# Tuning an antibody against a plasmid stabilization protein

The target, a plasmid stabilization protein from the DPANN group, or possibly one domain of it: MQLLKSIQQKVELIKLNPMFGDNIPKKLIPANLQVSNLFRVEISGRWRMLYTLDGNKIEIVAFVLYVIDHPNYDKLFGYKRR

The starting antibody Fv: VH: EVQLVESGGGLVQPGGSLRLSCAASGFTVDDHVIHWVRQAPGKGLEWVGWIKSNIDMTNYADSVKGRFTISADTSKNTAYLQMNSLRAEDTAVYYCARETKLRTKNGESRKSILYWGQGTLVTVSS VL: DIQMTQSPSSLSASVGDRVTITCRASQDILDLLAWYQQKPGKAPKLLIYSADNLLSGVPSRFSGSGSGTDFTLTISSLQPEDFATYYCQQDINATNTFGQGTKVEIK

The predicted pose of the binder on its target:
Amino acid sequence: MQLLKSIQQKVELIKLNPMFGDNIPKKLIPANLQVSNLFRVEISGRWRMLYTLDGNKIEIVAFVLYVIDHPNYDKLFGYKRR
Amino acid sequence: EVQLVESGGGLVQPGGSLRLSCAASGFTVDDHVIHWVRQAPGKGLEWVGWIKSNIDMTNYADSVKGRFTISADTSKNTAYLQMNSLRAEDTAVYYCARETKLRTKNGESRKSILYWGQGTLVTVSS
Amino acid sequence: DIQMTQSPSSLSASVGDRVTITCRASQDILDLLAWYQQKPGKAPKLLIYSADNLLSGVPSRFSGSGSGTDFTLTISSLQPEDFATYYCQQDINATNTFGQGTKVEIK
Repeated sequence: MQLLKSIQQKVELIKLNPMFGDNIPKKLIPANLQVSNLFRVEISGRWRMLYTLDGNKIEIVAFVLYVIDHPNYDKLFGYKRR
Repeated sequence: EVQLVESGGGLVQPGGSLRLSCAASGFTVDDHVIHWVRQAPGKGLEWVGWIKSNIDMTNYADSVKGRFTISADTSKNTAYLQMNSLRAEDTAVYYCARETKLRTKNGESRKSILYWGQGTLVTVSS
Repeated sequence: DIQMTQSPSSLSASVGDRVTITCRASQDILDLLAWYQQKPGKAPKLLIYSADNLLSGVPSRFSGSGSGTDFTLTISSLQPEDFATYYCQQDINATNTFGQGTKVEIK
């Protein structure tokens, strides 16, 4: 699985360096995630893995698919998220 | 324009203490990893440590652990390097520097140190 | 702890020469390696990140290659402004180790 390999590789990188991912500004963190910080790392395809740091602990919070090219959303993504 | 300006260098006796400042402009210090890197006269670059102040994380080189502390004051947009128990081998030009997100050919994101201050000289001598 | 060893420590070359500098990591660092140029009295300048990605504004005569433990910086035709000290730097873990540097001097 190409996606699973990418996830595993990025998890190992984050274990070595918790600051590997992009730090999402606090004002942009969705409140329903109930985290005080959030990081984003690119994985295979258009997927992103979101994680948070709680002291030395790394917690994977979500996987998201980004729609890049079109204002009309893919029905499998984004549109069903009201 | 991104700028970093170090200050606070000078002459100090062995065993003494000194605090360096890294005043940032053109960005918010809280949003980026700030590094300290030093260079002894005629020698190579040595990484000292970093801070990510919005999550209260730091890391240090083994050569300075327990003696040096990196902090930041967001209201002044400034990072600090507190140096205690100074030794002659701590004599160096001290740089502060900022990581920047860069895009690879393959579309990956990487971080590298792109912006550097001018450096401030610390001399530890009797 | 990851050690970065550069070779050679210094070299002498003439304008127009092809210059090759190597950097060896004590363990696998993937492609997480940067190259810096430093001239006397100045801060370092980033040239190459992630092993082979040339920073915008850096002349195309500079190139990087390698992955894992062995990396190379190449200057295809040395110019007068390229006489400087070059450093590699790893950032796979949070310790950001630099190599000891390679001084490129005028013959």

The site includes the target's helical K10, L13 and L16, a loop running from N17 to N23, and the strand residues F39, E42 and L53. Binder residues always carry VH or VL, unmarked residues are the target's, and numbering is sequential along each chain. All structures and outcomes here are computed, not measured. Each round edits the best design so far and is judged against it.

## The target helix and the heavy-chain loops

Round 1. VL L30 in CDR-L1 packs against L13, while VL A94 in CDR-L3 grazes L16 and N17. Do VL L30V and VL A94S make the binder less effective?

Result: Yes, predicted binding is weaker. VL V30 meets both L13 and L16, VL S94 loses contact, VL L32 settles against L13, and the VL D91 backbone hydrogen-bonds to N17. These mostly added contacts do not explain the decline.

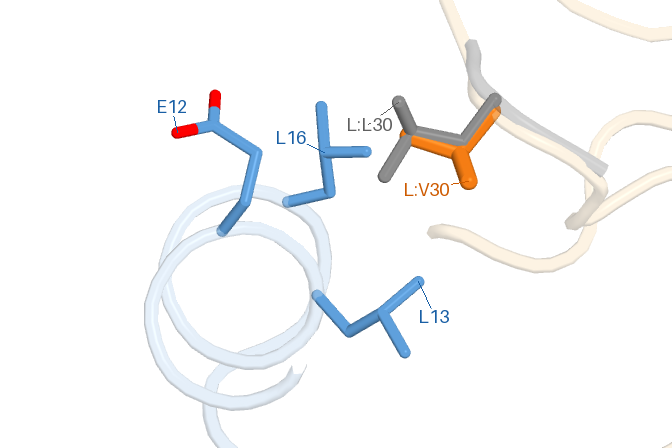
VL L30V near target L13 and L16, with the old binder laid onto the new pose, the old side chain gray, the new one orange and target residues blue. Only one of the repeated predictions is pictured each time, with dashes for its possible hydrogen bonds; the text counts only contacts that most of the models share.

Round 2. VH I55 in CDR-H2 rests against M19, N37 and F39, and VH S109 in CDR-H3 hydrogen-bonds to E42. How do VH I55V and VH S109T affect binding strength?

Result: Predicted strength falls sharply. No reliable pose emerges, so any reason is tentative: valine may be too short to fill the space beside M19 and F39.

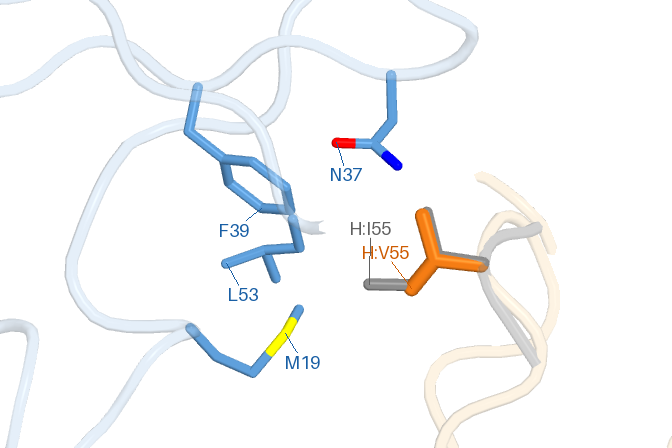
VH I55V near target M19, N37 and F39, with the variant laid onto the earlier design's pose.

Round 3. VH M57 in CDR-H2 lies against M19 and L53, while VH L114 in CDR-H3 has no lasting target contact. What do VH M57R and VH L114E do to the interaction?

Result: They tighten it in the model, and both are kept. VH R57 gives up M19, retains L53 and hydrogen-bonds to the G55 backbone. VL A94 now rests on N17, and VH E114 stays clear of the target. Arginine's greasy stem and polar tip plausibly suit this spot, though the edits are not tested separately.

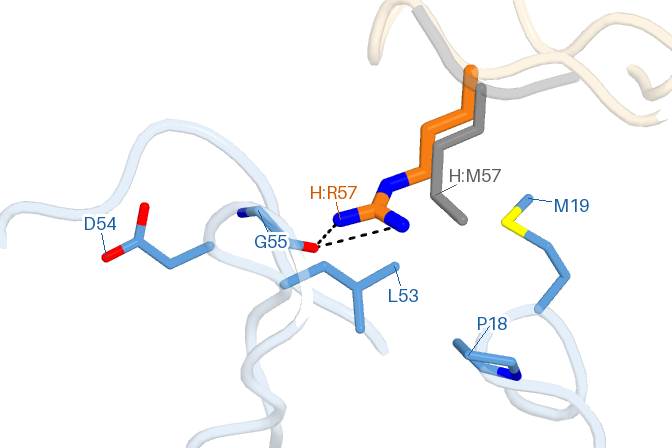
VH M57R beside target M19, L53 and G55.

Round 4. VH R57 holds L53 and G55, while VL L32 in CDR-L1 only brushes L13 and F20. Do VH R57W and VL L32W weaken the binder?

Result: Yes, greatly, by prediction. The complex has no dependable pose. Either bulky ring might crowd the interface, and tryptophan may be unable to reproduce arginine's backbone bond.

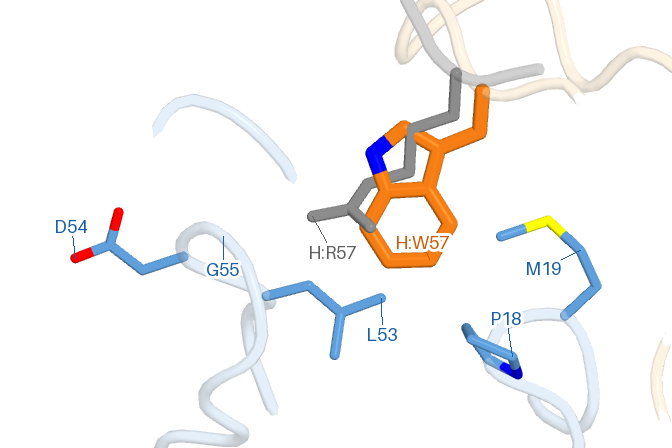
VH R57W beside target M19, L53 and G55.

## Around the target's M19 loop

Round 5. VH V33 in CDR-H1 hardly reaches M19, and VL T95 in CDR-L3 makes no stable contact. What is the impact of VH V33L and VL T95V?

Result: Predicted binding strength increases, and both edits carry forward. VH L33 packs against M19, VL V95 remains off the target, and VH E108 no longer sits close to the like-charged E42. Leucine's longer reach probably helps bury the methionine, although its partner edit may contribute.

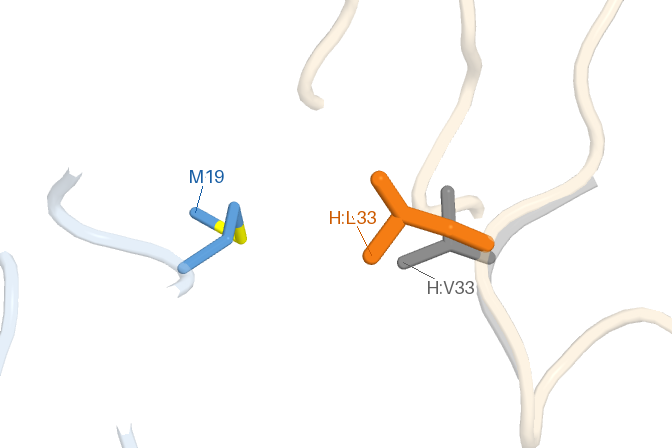
VH V33L beside target M19.

Round 6. VH R57 contacts L53 and G55, and VL N93 in CDR-L3 now just skims L16 and N17. What happens to the interaction with VH R57K and VL N93H?

Result: The modelled interaction loosens greatly. Yet VH K57 keeps arginine's contacts, VL H93 forms a backbone hydrogen bond with L16, and the light chain gains contacts with L13, L16 and N17. VH S109 loses its bonds to E42, but the contacts do not account for so large a drop.

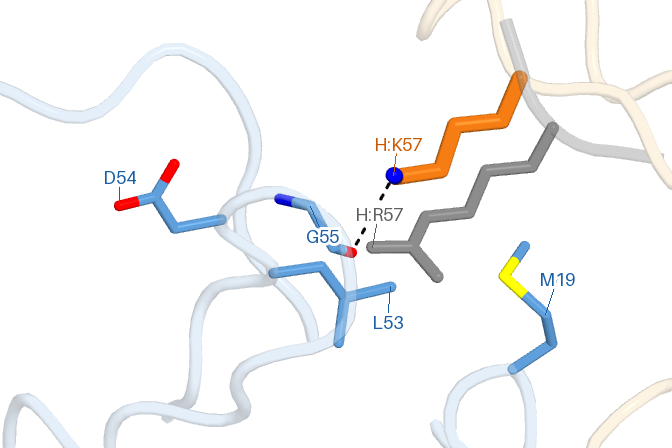
VH R57K beside target L53 and G55.

Round 7. VH N54 in CDR-H2 hydrogen-bonds to N23, and VL L32 lightly touches L13 and F20. Is the binder less effective with VH N54T and VL L32G?

Result: Yes, it is predicted to be. VH T54 keeps the bond to N23, but VH K52 loses its own, and VL G32 touches nothing. VH K111 gains a bond to the F20 backbone as VH S109 loses its backbone bond to E42. Glycine may leave a gap beside a hydrophobic patch.

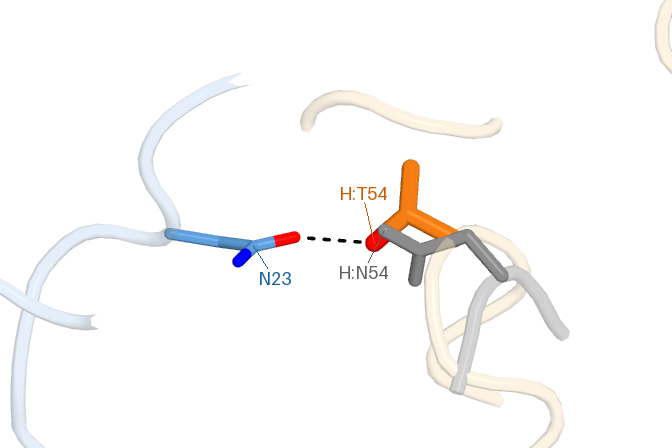
VH N54T beside target N23.

Round 8. VH I55 sits against M19, N37 and F39, and VL L30 against L13. How does binding strength respond to VH I55T and VL L30F?

Result: Computed strength drops steeply. VL F30 still meets L13, while VH T55 keeps N37 and F39 but loses M19. Together with round 2, this suggests the site needs isoleucine's full hydrophobic length, though neither round isolates it.

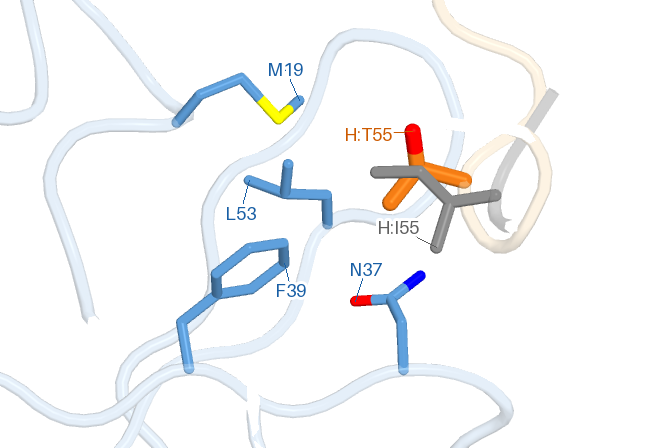
VH I55T among target M19, N37 and F39.

## The rim, from N17 to E42

Round 9. VL L30 leans on L13, and VL A94 on N17. What do VL L30I and VL A94V do to the interaction?

Result: Nothing notable; the predicted interaction holds, and the edits are not kept. VL I30 only grazes L13, VL V94 stays against N17, and VH S109 loses its backbone bond to E42. This edge seems to tolerate modest hydrophobic swaps.

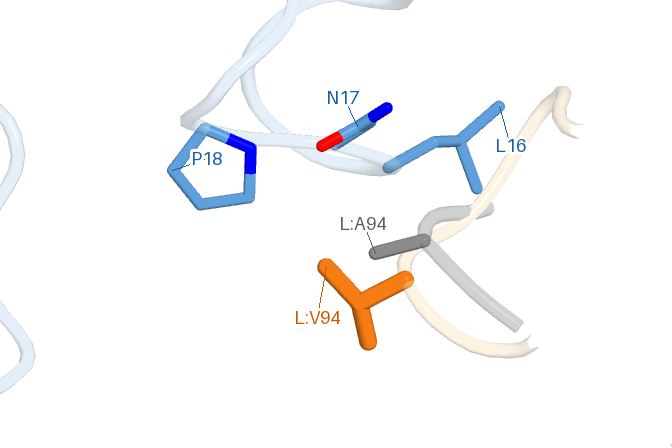
VL A94V beside target L16, N17 and P18.

Round 10. VH R57 engages L53 and G55, while VH E108 in CDR-H3 barely meets E42. Do VH R57N and VH E108A make binding less effective?

Result: Yes, in the prediction. VH N57 rests on M19 and reaches neither L53 nor G55, probably because it is too short. VH A108 still grazes E42, and the VH S109 side chain switches its hydrogen bond from E42 to D22.

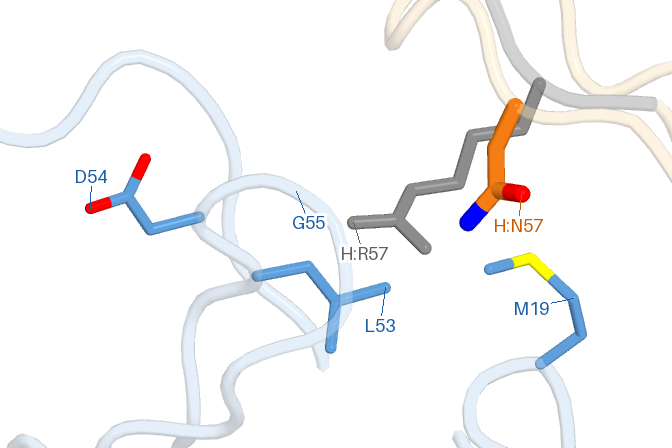
VH R57N near target M19, L53 and G55.

Round 11. VH R110 in CDR-H3 brushes F20, and VL A94 packs against N17. What impact do VH R110I and VL A94S have?

Result: Expected binding strength decreases. VH I110 loses contact, VL S94 stays on N17, and VH E108 again approaches E42. Repulsion between those glutamates may contribute, perhaps with one fewer arginine nearby to offset it.

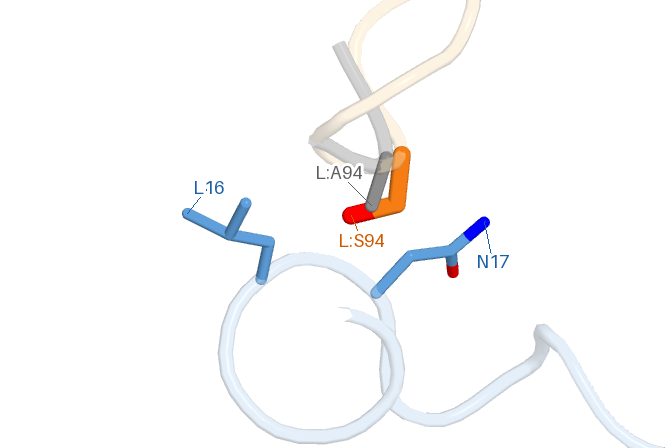
VL A94S beside target L16 and N17.

## The L13 and F20 patch and the heavy-chain contacts

Round 12. VL L32 makes only glancing contact with L13 and F20, as VL D91 in CDR-L3 does with N17. How do VL L32F and VL D91N change the interaction?

Result: They are predicted to tighten it, and both are adopted. VL F32 packs against L13 and F20, while VL N91 still just touches N17. VH K101 moves away from the like-charged R40, and VH S109 loses its bonds to E42. The phenyl ring likely fills space that leucine left open, though removing the aspartate's charge could also help.

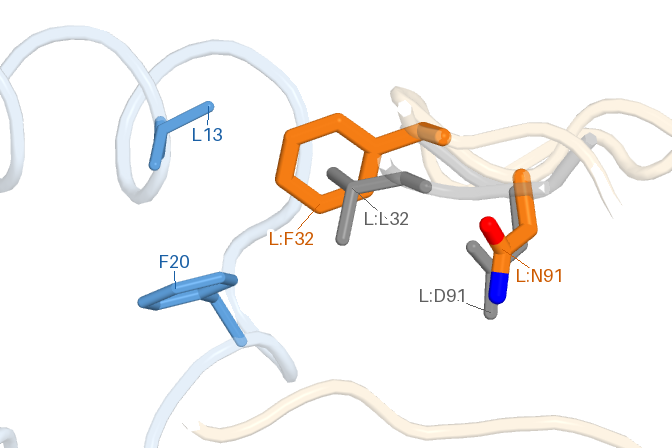
VL L32F and VL D91N, with target L13 and F20.

Round 13. VH R57 holds L53 and G55, and VL F32 covers L13 and F20. Do VH R57M and VL F32Y render the binder less effective?

Result: Yes, modelled binding weakens. VH M57 regains M19 and keeps L53 but cannot bond to G55. VL Y32 retains the ring's contacts, while VL I92 and VL N93 pick up L13 and L16 respectively. The missing hydrogen bond is a plausible cause, echoing round 3, but the added hydroxyl could also be costly.

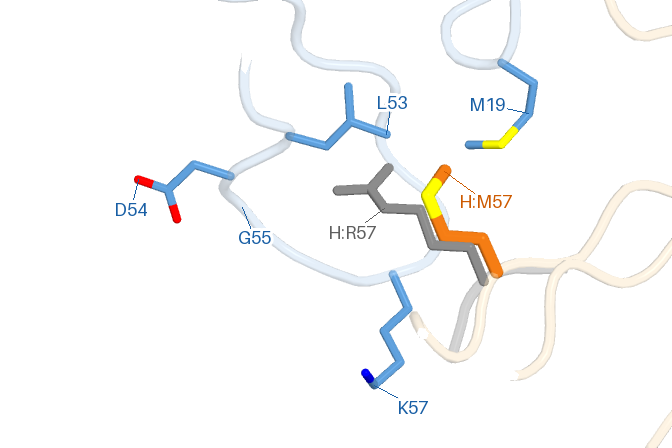
VH R57M beside target M19, L53 and G55.

Round 14. VH L33 packs against M19, and VH S109 now only skims F20 and E42. How do VH L33I and VH S109I affect binding strength?

Result: Predicted strength is about the same, so the best design so far stands. VH I33 keeps M19, and VH I109 rests against E42. Either leucine or isoleucine seems able to cover the methionine.

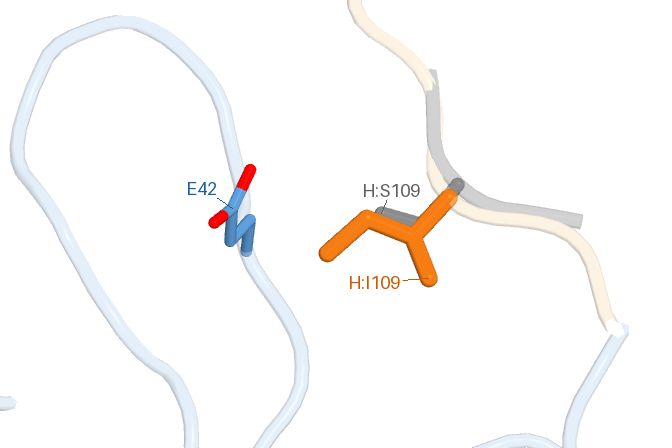
VH S109I beside target E42.

Round 15. VL N53 in CDR-L2 has no persistent contact, and VL A94 now grazes L16 and N17. What do VL N53D and VL A94S do to the interaction?

Result: Little changes in the model, and neither is kept. VL D53 stays off the target, and VL S94 grazes the same residues. The serine looks harmless here, hinting that its partner edits mattered more in rounds 1 and 11.

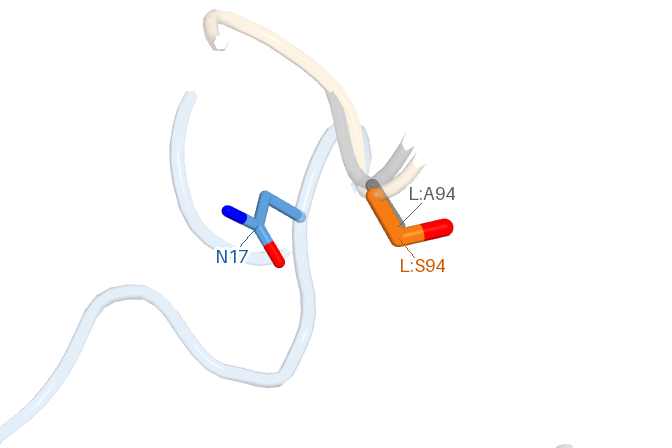
VL A94S beside target N17.

Round 16. VH W50 in CDR-H2 lies against M19, and VH R57 reaches L53 and G55. Do VH W50M and VH R57L weaken binding?

Result: Yes, predicted binding declines. VH M50 loses the target, and VH L57 trades L53 and G55 for M19. Losing the broad ring, the arginine's reach or both could be responsible.

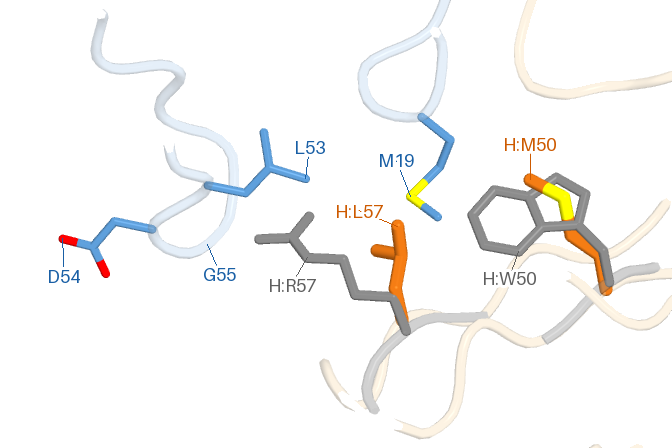
VH R57L and VH W50M near target M19, L53 and G55.

## What this target wants

The best design overall comes from round 12 and carries VH V33L, VH M57R, VH L114E, VL L32F, VL D91N and VL T95V. It is predicted to bind far better than the start, with moderate confidence in the modelled interface.

Its sequence: VH: EVQLVESGGGLVQPGGSLRLSCAASGFTVDDHLIHWVRQAPGKGLEWVGWIKSNIDRTNYADSVKGRFTISADTSKNTAYLQMNSLRAEDTAVYYCARETKLRTKNGESRKSIEYWGQGTLVTVSS VL: DIQMTQSPSSLSASVGDRVTITCRASQDILDFLAWYQQKPGKAPKLLIYSADNLLSGVPSRFSGSGSGTDFTLTISSLQPEDFATYYCQQNINAVNTFGQGTKVEIK

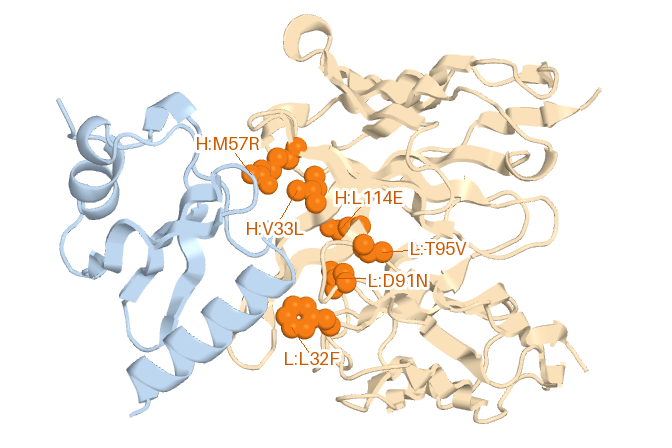
The final complex, with the target pale blue, the binder pale orange and side chains that differ from the start as orange spheres.

The predictions favor a hydrophobic enclosure for M19, built from leucine or isoleucine at VH 33, tryptophan at VH 50 and isoleucine at VH 55. They favor arginine at VH 57, lying along L53 and bonding to the G55 backbone, and phenylalanine at VL 32 against L13 and F20, with VL I92 on L16.

Polar contacts complete the modelled interface. VH K52 and VH N54 bond to N23, and VH K111 to the backbone of M19 and G21. Salt bridges join VH K101 to D22, VH R103 to E42 and VH E108 to K10.

Because every edit came paired, the cautions are inferences. The predictions discourage shortening VH I55, replacing VH W50 or VH R57 (the latter even with lysine), and putting glycine, tryptophan or tyrosine at VL 32. VL 53, VL 94 and VH 109 appear more forgiving.